# Mutating a nanobody against a DUF3221 domain protein

The starting design is a 119-residue nanobody (VHH), and its target is a DUF3221 domain-containing protein from Rubinisphaera. All structures and binding outcomes here come from computation, not measurement.

Target sequence: MYLVLACGLLVLAGCGGSGDVTRGDVVGTVTFNGEPVEEGFIQFIPVPGVEGAPVKLWIRDGKFDSTRDEIDNRGIPVGMNRVEIIGRKATGKQIKVMGEVEDEVIQFIPARYNEESELQLDVPAKQITHDFELTE

Starting nanobody: QVKLQESGGGLVQPGGSLRLSCASSVPIINIDYEGWYRQAPGKQRELVAGIRYDGSTRYADSVKGRFTISRDDAKNTVFLQMNSLTTEDTAVYYCNALRGGRPSTEEYWGQGTQVTVSS

Co-folded model of the target and the binder:
Amino acid sequence: MYLVLACGLLVLAGCGGSGDVTRGDVVGTVTFNGEPVEEGFIQFIPVPGVEGAPVKLWIRDGKFDSTRDEIDNRGIPVGMNRVEIIGRKATGKQIKVMGEVEDEVIQFIPARYNEESELQLDVPAKQITHDFELTE
Amino acid sequence: QVKLQESGGGLVQPGGSLRLSCASSVPIINIDYEGWYRQAPGKQRELVAGIRYDGSTRYADSVKGRFTISRDDAKNTVFLQMNSLTTEDTAVYYCNALRGGRPSTEEYWGQGTQVTVSS
């Protein structure tokens, strides 16, 4: 008569993983010196300790919407996110890119809203509205 | 200050594959174009593949159907998947980026990674 004792590993069921990041949504507007930013990008970057990857959204006609963006519609990681904002505008000149002539486009939003940004938004597990009013 | 660093080069047999990576030292939200160029000994640097801010791509005729460029914004990294390699793909591969700077367009180059296709 043989007794077989199976030592089972205690597997703790964890909440979350890279595919299980809790997400909310942010919808809003962007103005610069009171004028809508016609074209640009807004990026939400989870701060250290918040799970998730950065999310980049279009700004079009002064608006962004994480629920239906062409780049990324998965939503924004819940928690504190650093926010970076750029505006794109044509200079009126043409440049050559990959052997083709294109309109030159530059970034016009001050560095304190992108490369040096200290903007933050605490994103809850729901849809919120948040407007950004940027100045020179 | 943006720095681009290539990796993934090396020695491979004809018919083999390599995946090149180009990582940015800092996140760059305002990239208009990223691309791969290559330079074989005694030849001019030439475009291999490019990807634009809107995700559209362009390829040199010599690599169409064999190479695929892609971007992972979460990793700040652009990839070049190179399949069905031949000895004529032997070159130093350079990553390149253009961004709409303030006040003008800025261009950045990596240091290059060697790809050698040989029996």
């Amino acid at each position: 008569m043989y007794l077989v004792l199976a030592c089972g590993l205690l597997v703790l069921a964890g909440c979350g993983g890279s595919g299980d990041v809790t997400r909310g949504d942010v919808v809003g507007t962007v103005t610069f010196n009171g004028e809508p930013v016609e074209e640009g990008f807004i990026q939400f970057i989870p701060v250290p300790g918040v799970e998730g990857a950065p999310v980049k959204l279009w700004i079009r006609d002064g608006k962004f919407d994480s629920t239906r963006d062409e780049i990324d519609n998965r939503g924004i990681p819940v928690g504190m996110n650093r926010v970076e904002i750029i505006g794109r505008k044509a200079t009126g000149k043409q440049i050559k890119v990959m052997g083709e002539v294109e309109d030159e486009v530059i970034q016009f939003i001050p560095a304190r809203y992108n490369e040096e940004s200290e903007l933050q938004l605490d994103v809850p597990a729901k849809q919120i509205t948040h407007d950004f009013e940027l100045t020179e | 200050q943006v720095k681009l660093q290539e990796s993934g080069g090396g020695l491979v047999q004809p018919g083999g594959s390599l995946r090149l990576s180009c990582a940015s030292s800092v996140p760059i939200i305002n990239i208009d174009y990223e691309g791969w160029y290559r330079q074989a000994p005694g030849k001019q640097r030439e475009l291999v593949a490019g990807i634009r801010y809107d995700g559209s791509t362009r390829y040199a005729d010599s690599v169409k159907g064999r190479f695929t460029i892609s971007r992972d914004d979460a990793k700040n990294t652009v990839f070049l998947q190179m399949n069905s390699l031949t000895t004529e793909d032997t070159a130093v591969y350079y990553c390149n980026a253009l961004r709409g700077g303030r006040p003008s367009t800025e261009e950045y180059w990596g240091q290059g990674t060697q790809v050698t296709v040989s029996s």

Residues are numbered sequentially along each chain, not by an antibody scheme. The nanobody sits against the target's strands and neighbouring loops using all three of its binding loops, the CDRs. In CDR1, I29 lies on a largely hydrophobic patch around target F41 and I86, while D32 forms a salt bridge with target R88. Binder Y33, L47, R52 and R58 surround target M98. CDR3 runs beside target Q107, backbone to backbone, with its arginines reaching target E115 and E136.

## R52K, R99Y and R102Y

Problem: Binder R52, R99 and R102 form salt bridges with target E102, E115 and E136, respectively. R102 also packs against target F108, I109 and P110. What happens with a lysine and two tyrosines in their places?

Solution: The variant comes out behind the starting design in the prediction. K52 keeps its bridge, but Y99 only grazes target E115, and Y102 rests on target I106 instead. Removing two positive charges that face glutamates is the likely cost.

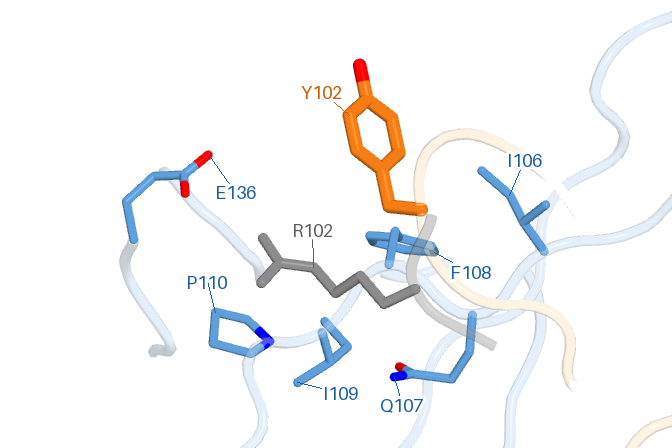
R102Y is shown near target I106, F108 and E136, with the old side chain gray, the new one orange and target residues blue. In every panel, a dashed line is a polar contact in that particular model; the text follows the consensus of the predictions, so the two can differ.

## I29R, D32E and Y33M

Problem: Binder I29 covers target F41 and I86, D32 pairs with target R88, and Y33 lies against target V97 and M98. How do these three CDR1 mutations fare?

Solution: Together they are predicted to be deleterious. E32 and M33 preserve the old contacts. R29 hydrogen-bonds to target Q43 and pairs with target E84, but leaves the hydrophobic patch and approaches the positive target R82. The polar gains probably fail to repay the lost packing.

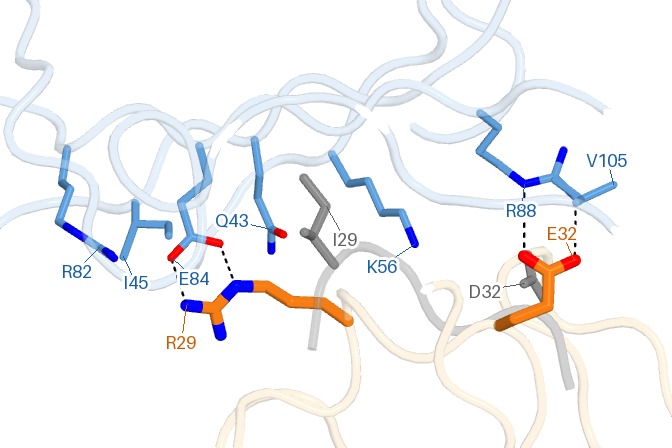
I29R and D32E are shown with target Q43, R82, E84 and R88.

## Y53W, P103V and T105R

Problem: Binder Y53 packs on target W58 and R88, P103 skims target I106, and T105 hydrogen-bonds to target E104. What does this set of larger side chains do?

Solution: It underperforms the starting design in silico. W53 reaches target F41 but loses R88, and R105 trades the hydrogen bond for packing on target I95. V103 remains peripheral. Binder I29 also slips off target F41, suggesting that the bulkier ring competes for that surface.

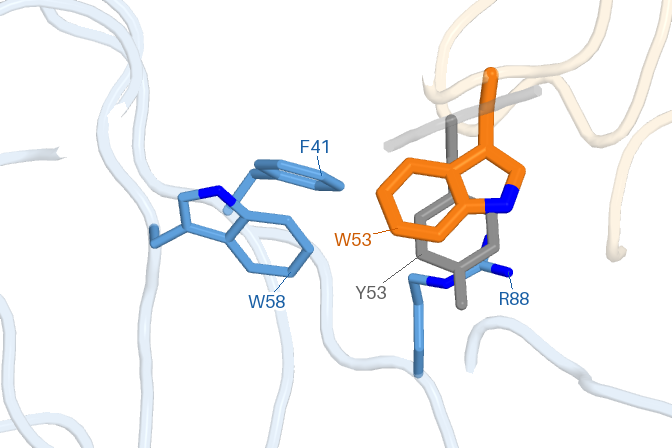
Y53W is shown with target F41, W58 and R88.

## Y33M, R52N and R58D

Problem: Binder Y33, R52 and R58 all touch target M98. R52 also pairs with target E102, and R58 lies against target E100. How does the design respond when all three change?

Solution: The variant falls far behind in the prediction. It has no reliable pose, so new contacts cannot be read. Plausibly, removing both arginines and adding a negative charge suits this acidic stretch of the target poorly.

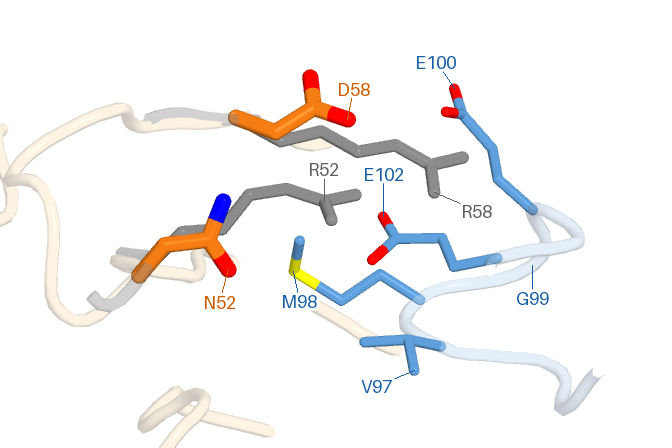
R58D and R52N are laid onto the earlier design's pose, near target M98, E100 and E102.

## Y33G, R58W and R102L

Problem: Binder Y33 and R58 flank target M98, while R102 hydrogen-bonds to the backbone of target F108 and pairs with target E136. What follows from glycine, tryptophan and leucine here?

Solution: The mutations are predicted to be strongly deleterious, and the nanobody cannot be placed with confidence. Glycine offers no side chain for packing, and neither tryptophan nor leucine forms salt bridges, so separate parts of the interface may weaken at once.

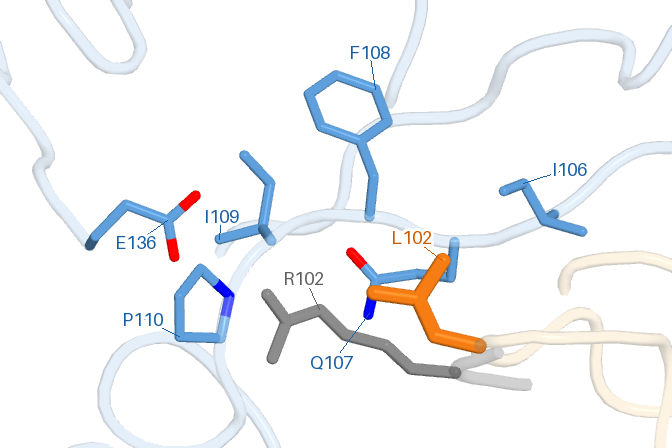
R102L is shown with target F108, I109, P110 and E136.

## I28S, N30F and T105V

Problem: Binder I28 has no lasting target contact, N30 packs on target I86 and Q107, and T105 hydrogen-bonds to target E104. Where does this combination rank?

Solution: It outperforms the starting design in silico and becomes the best design so far, with all three mutations carried forward. F30 spans target I86, N114 and E115, V105 packs on target E104, and S28 brushes target K56. Binder Y53 and D54 also gain packing on target F41 and W58, respectively. The ring's broader coverage is a plausible reason, though its effect is not isolated.

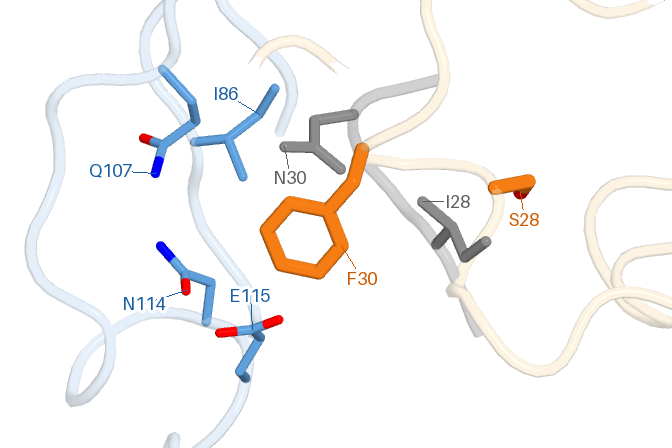
N30F and I28S are shown with target I86, Q107, N114 and E115.

## F30K, Y33D and D54L

Problem: Binder F30 covers target I86, N114 and E115. Y33 contacts target V97, M98 and E102, and D54 rests on target W58. What if both rings become charged residues and the aspartate becomes leucine?

Solution: This variant greatly underperforms the best design so far in silico. K30 loses target I86, and D33 keeps only target V97. L54 adds packing on target F41, apparently too little to offset charged groups beside hydrophobic surfaces.

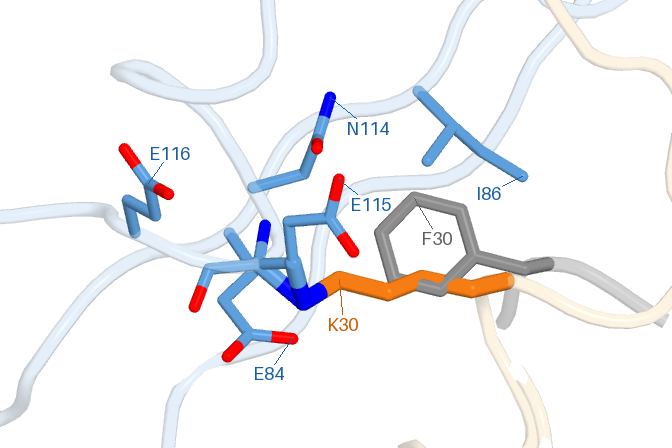
F30K is shown with target I86, N114 and E115.

## G50E, Y53L and L98F

Problem: Binder G50 and L98 lie just within reach of target M98 and V97, respectively, while Y53 packs on target F41, W58 and R88. How do these replacements compare?

Solution: They come out far behind in the prediction, with no dependable pose. Leucine may cover less of the aromatic patch, and the larger E50 and F98 could crowd the region around target M98. Without contacts, these remain guesses.

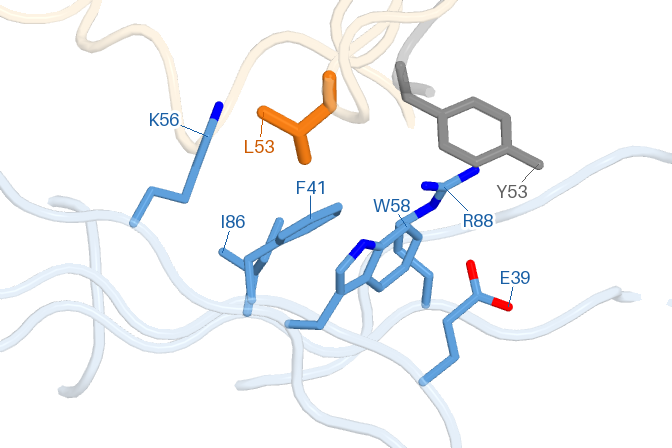
Y53L is shown with target F41, W58 and R88.

## Y53K, N96I and G101P

Problem: Binder Y53 sits against target F41, W58 and R88, N96 makes no regular target contact, and G101 shares a backbone hydrogen bond with target Q107. What is the effect of mutating them together?

Solution: The predicted effect is severely deleterious, and no trustworthy pose emerges. Lysine would bring positive charge near target R88, while proline lacks a backbone NH and restricts the loop's shape. Either could contribute.

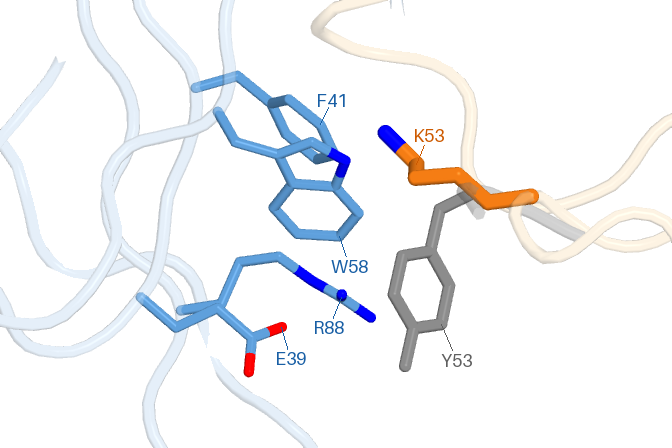
Y53K is shown with target E39, F41, W58 and R88.

## I29S, Y33R and R58Y

Problem: Binder I29 packs on target F41, E84 and I86. Y33 and R58 both touch target M98 and E102, and R58 hydrogen-bonds to the backbone of target V97. What results when I29 shrinks and the other two swap identities?

Solution: In silico, the variant underperforms by a wide margin. R33 forms a salt bridge with target E102, but S29 only skims its patch and Y58 has no stable contact. The new bridge probably cannot replace so much lost packing.

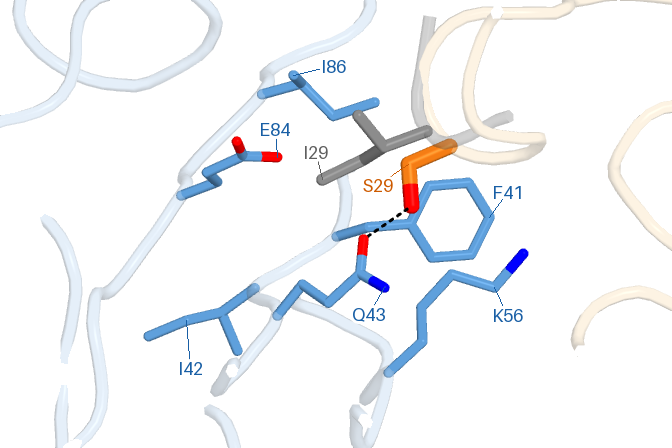
I29S is shown with target F41, Q43, K56 and I86.

## F30V, E34K and R99S

Problem: Binder F30 reaches target I86, N114 and E115, E34 grazes target M98, and R99 pairs with target E115. How does this variant fare?

Solution: It comes out behind the best design so far in the prediction. V30 no longer reaches target I86, and neither K34 nor S99 holds a contact. Shorter reach at position 30 and the missing salt bridge are both likely costs.

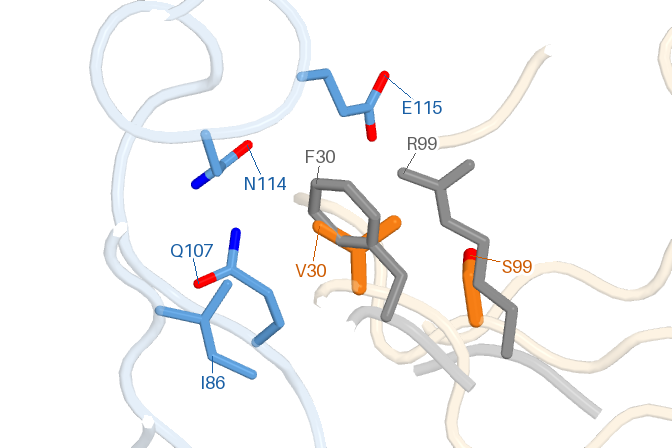
F30V and R99S are shown with target I86, N114 and E115.

## G100L, P103R and S104R

Problem: Binder G100 lightly touches target V105, I106 and Q107, while P103 and S104 only brush target I106. What do larger side chains do in this part of CDR3?

Solution: They are predicted to be beneficial, and all three carry forward in the new best design so far. L100 packs on target R88, V105, I106 and Q107, probably filling space that glycine leaves open. Both arginines stay at the margin, though their charge might suit the acidic target.

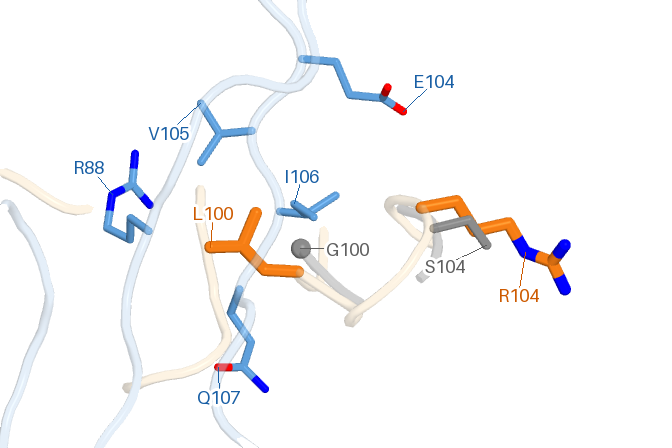
G100L and S104R are shown with target R88, V105, I106 and Q107.

## L100Y, R103A and R104K

Problem: Binder L100 nestles against target R88 and V105 through Q107, with R103 and R104 grazing target I106. What happens when the same positions change again?

Solution: The result underperforms the best design so far in silico. Y100 shifts to target I95 and V105, while A103 and K104 make no lasting contact. Leucine seems to fit this hollow better than a flat ring, although the other mutations may contribute.

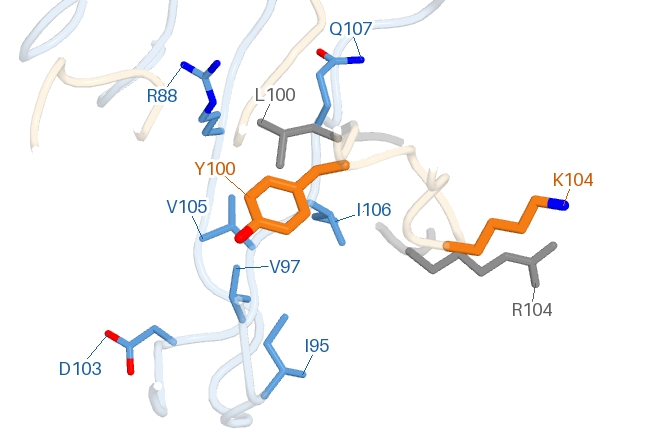
L100Y and R104K are shown with target R88, I95, V105 and I106.

## D32H, R58K and R103T

Problem: Binder D32 pairs with target R88. R58 pairs with target E100 and hydrogen-bonds to the backbone of target M98, and R103 skims target I106. Where do these mutations leave the design?

Solution: They are predicted to be roughly neutral and are not kept. H32 hydrogen-bonds to target R88 and E102 and packs on target V105, perhaps compensating for the lost salt bridge. K58 retains arginine's polar contacts, and T103 stays peripheral.

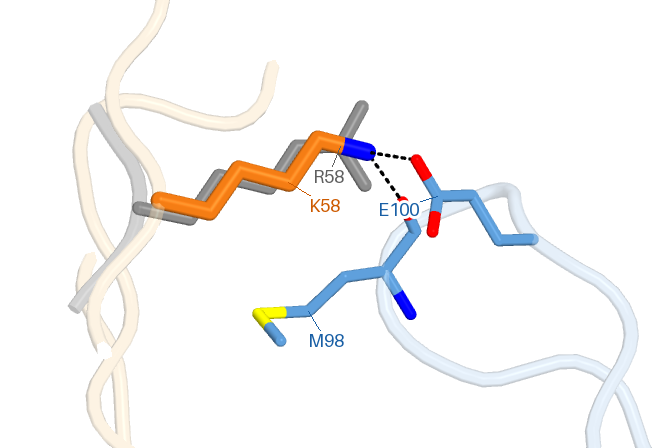
R58K is shown with target M98 and E100.

## Y33L, R58K and R103Y

Problem: Binder Y33 packs on target V97, R58 engages target E100 and the M98 backbone, and R103 brushes target I106. What is the outcome of this set?

Solution: The variant comes out about level in the prediction, so the best design so far stands. L33 packs on target V97 and M98, K58 again preserves the polar contacts, and Y103 hardly touches the target. Each replacement appears to do its predecessor's job.

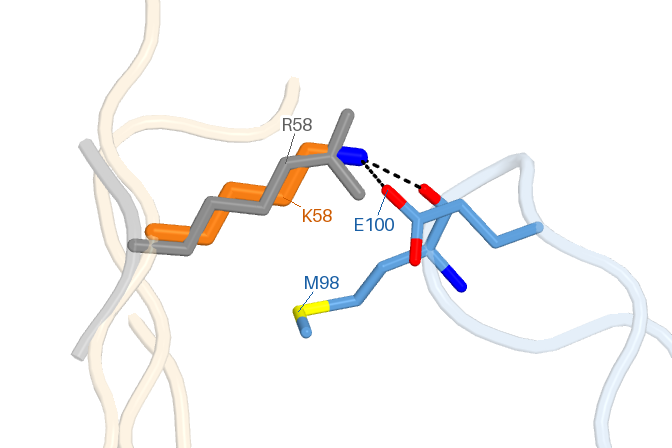
R58K is shown beside target M98 and E100.

## S28I, R99H and G101R

Problem: Binder S28 grazes target Q43 and K56, R99 pairs with target E115, and G101 bonds to the backbone of target Q107. What if the arginine moves along the loop and isoleucine returns at position 28?

Solution: The combination is predicted to be deleterious. I28 packs on target Q43, and R101 takes over the bridge to target E115 as H99 loses contact. The backbone bond to target Q107 disappears, however, and binder I29 loses target Q43 and K56, which may explain the decline.

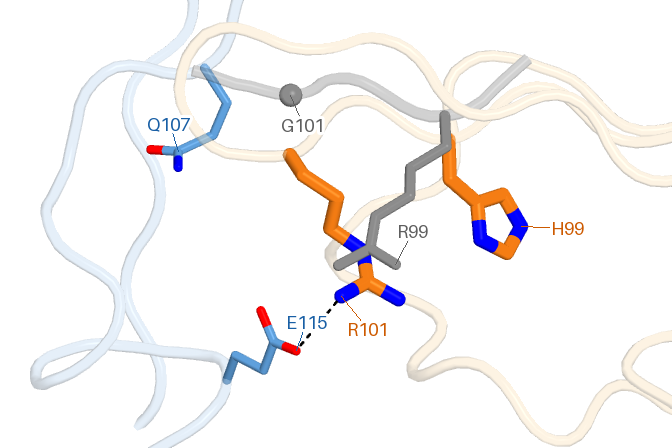
G101R and R99H are shown with target Q107 and E115.

## What this target wants from a binder

The best design overall carries I28S, N30F, G100L, P103R, S104R and T105V. It comes out far ahead of the start in the prediction, with a confidently modelled interface.

Final nanobody: QVKLQESGGGLVQPGGSLRLSCASSVPSIFIDYEGWYRQAPGKQRELVAGIRYDGSTRYADSVKGRFTISRDDAKNTVFLQMNSLTTEDTAVYYCNALRLGRRRVEEYWGQGTQVTVSS

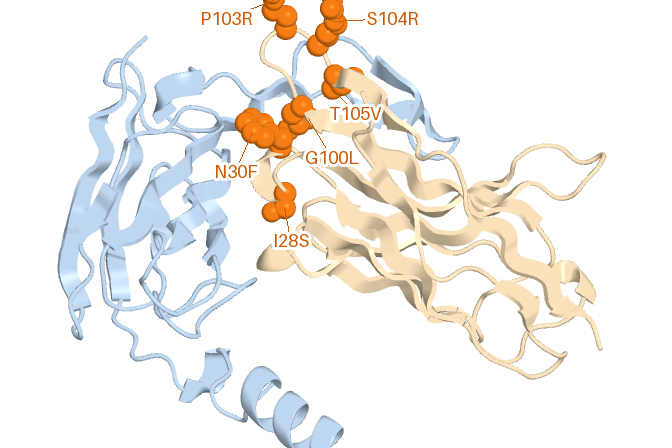
The final complex shows the target in pale blue, the binder in pale orange and side chains that differ from the start as orange spheres.

Because mutations come in groups, single-position preferences are inferences. The predictions favor hydrophobic coverage of target F41, W58 and I86 by binder I29, F30 and Y53. They also favor leucine at binder position 100, against target V105 through Q107, and tyrosine or leucine at position 33, against target V97.

Around this packing, they favor positive side chains facing glutamates: arginine or lysine at binder positions 52 and 58 for target E102 and E100, and arginine at 99 and 102 for target E115 and E136. Aspartate or histidine at binder position 32 suits target R88, glycine at 101 preserves the backbone bond to target Q107, and position 103 tolerates varied residues.

The predictions disfavor charged or small side chains at binder positions 29, 30 and 33, replacing Y53 or G101, and stripping positive charge from the positions that face the target's glutamates.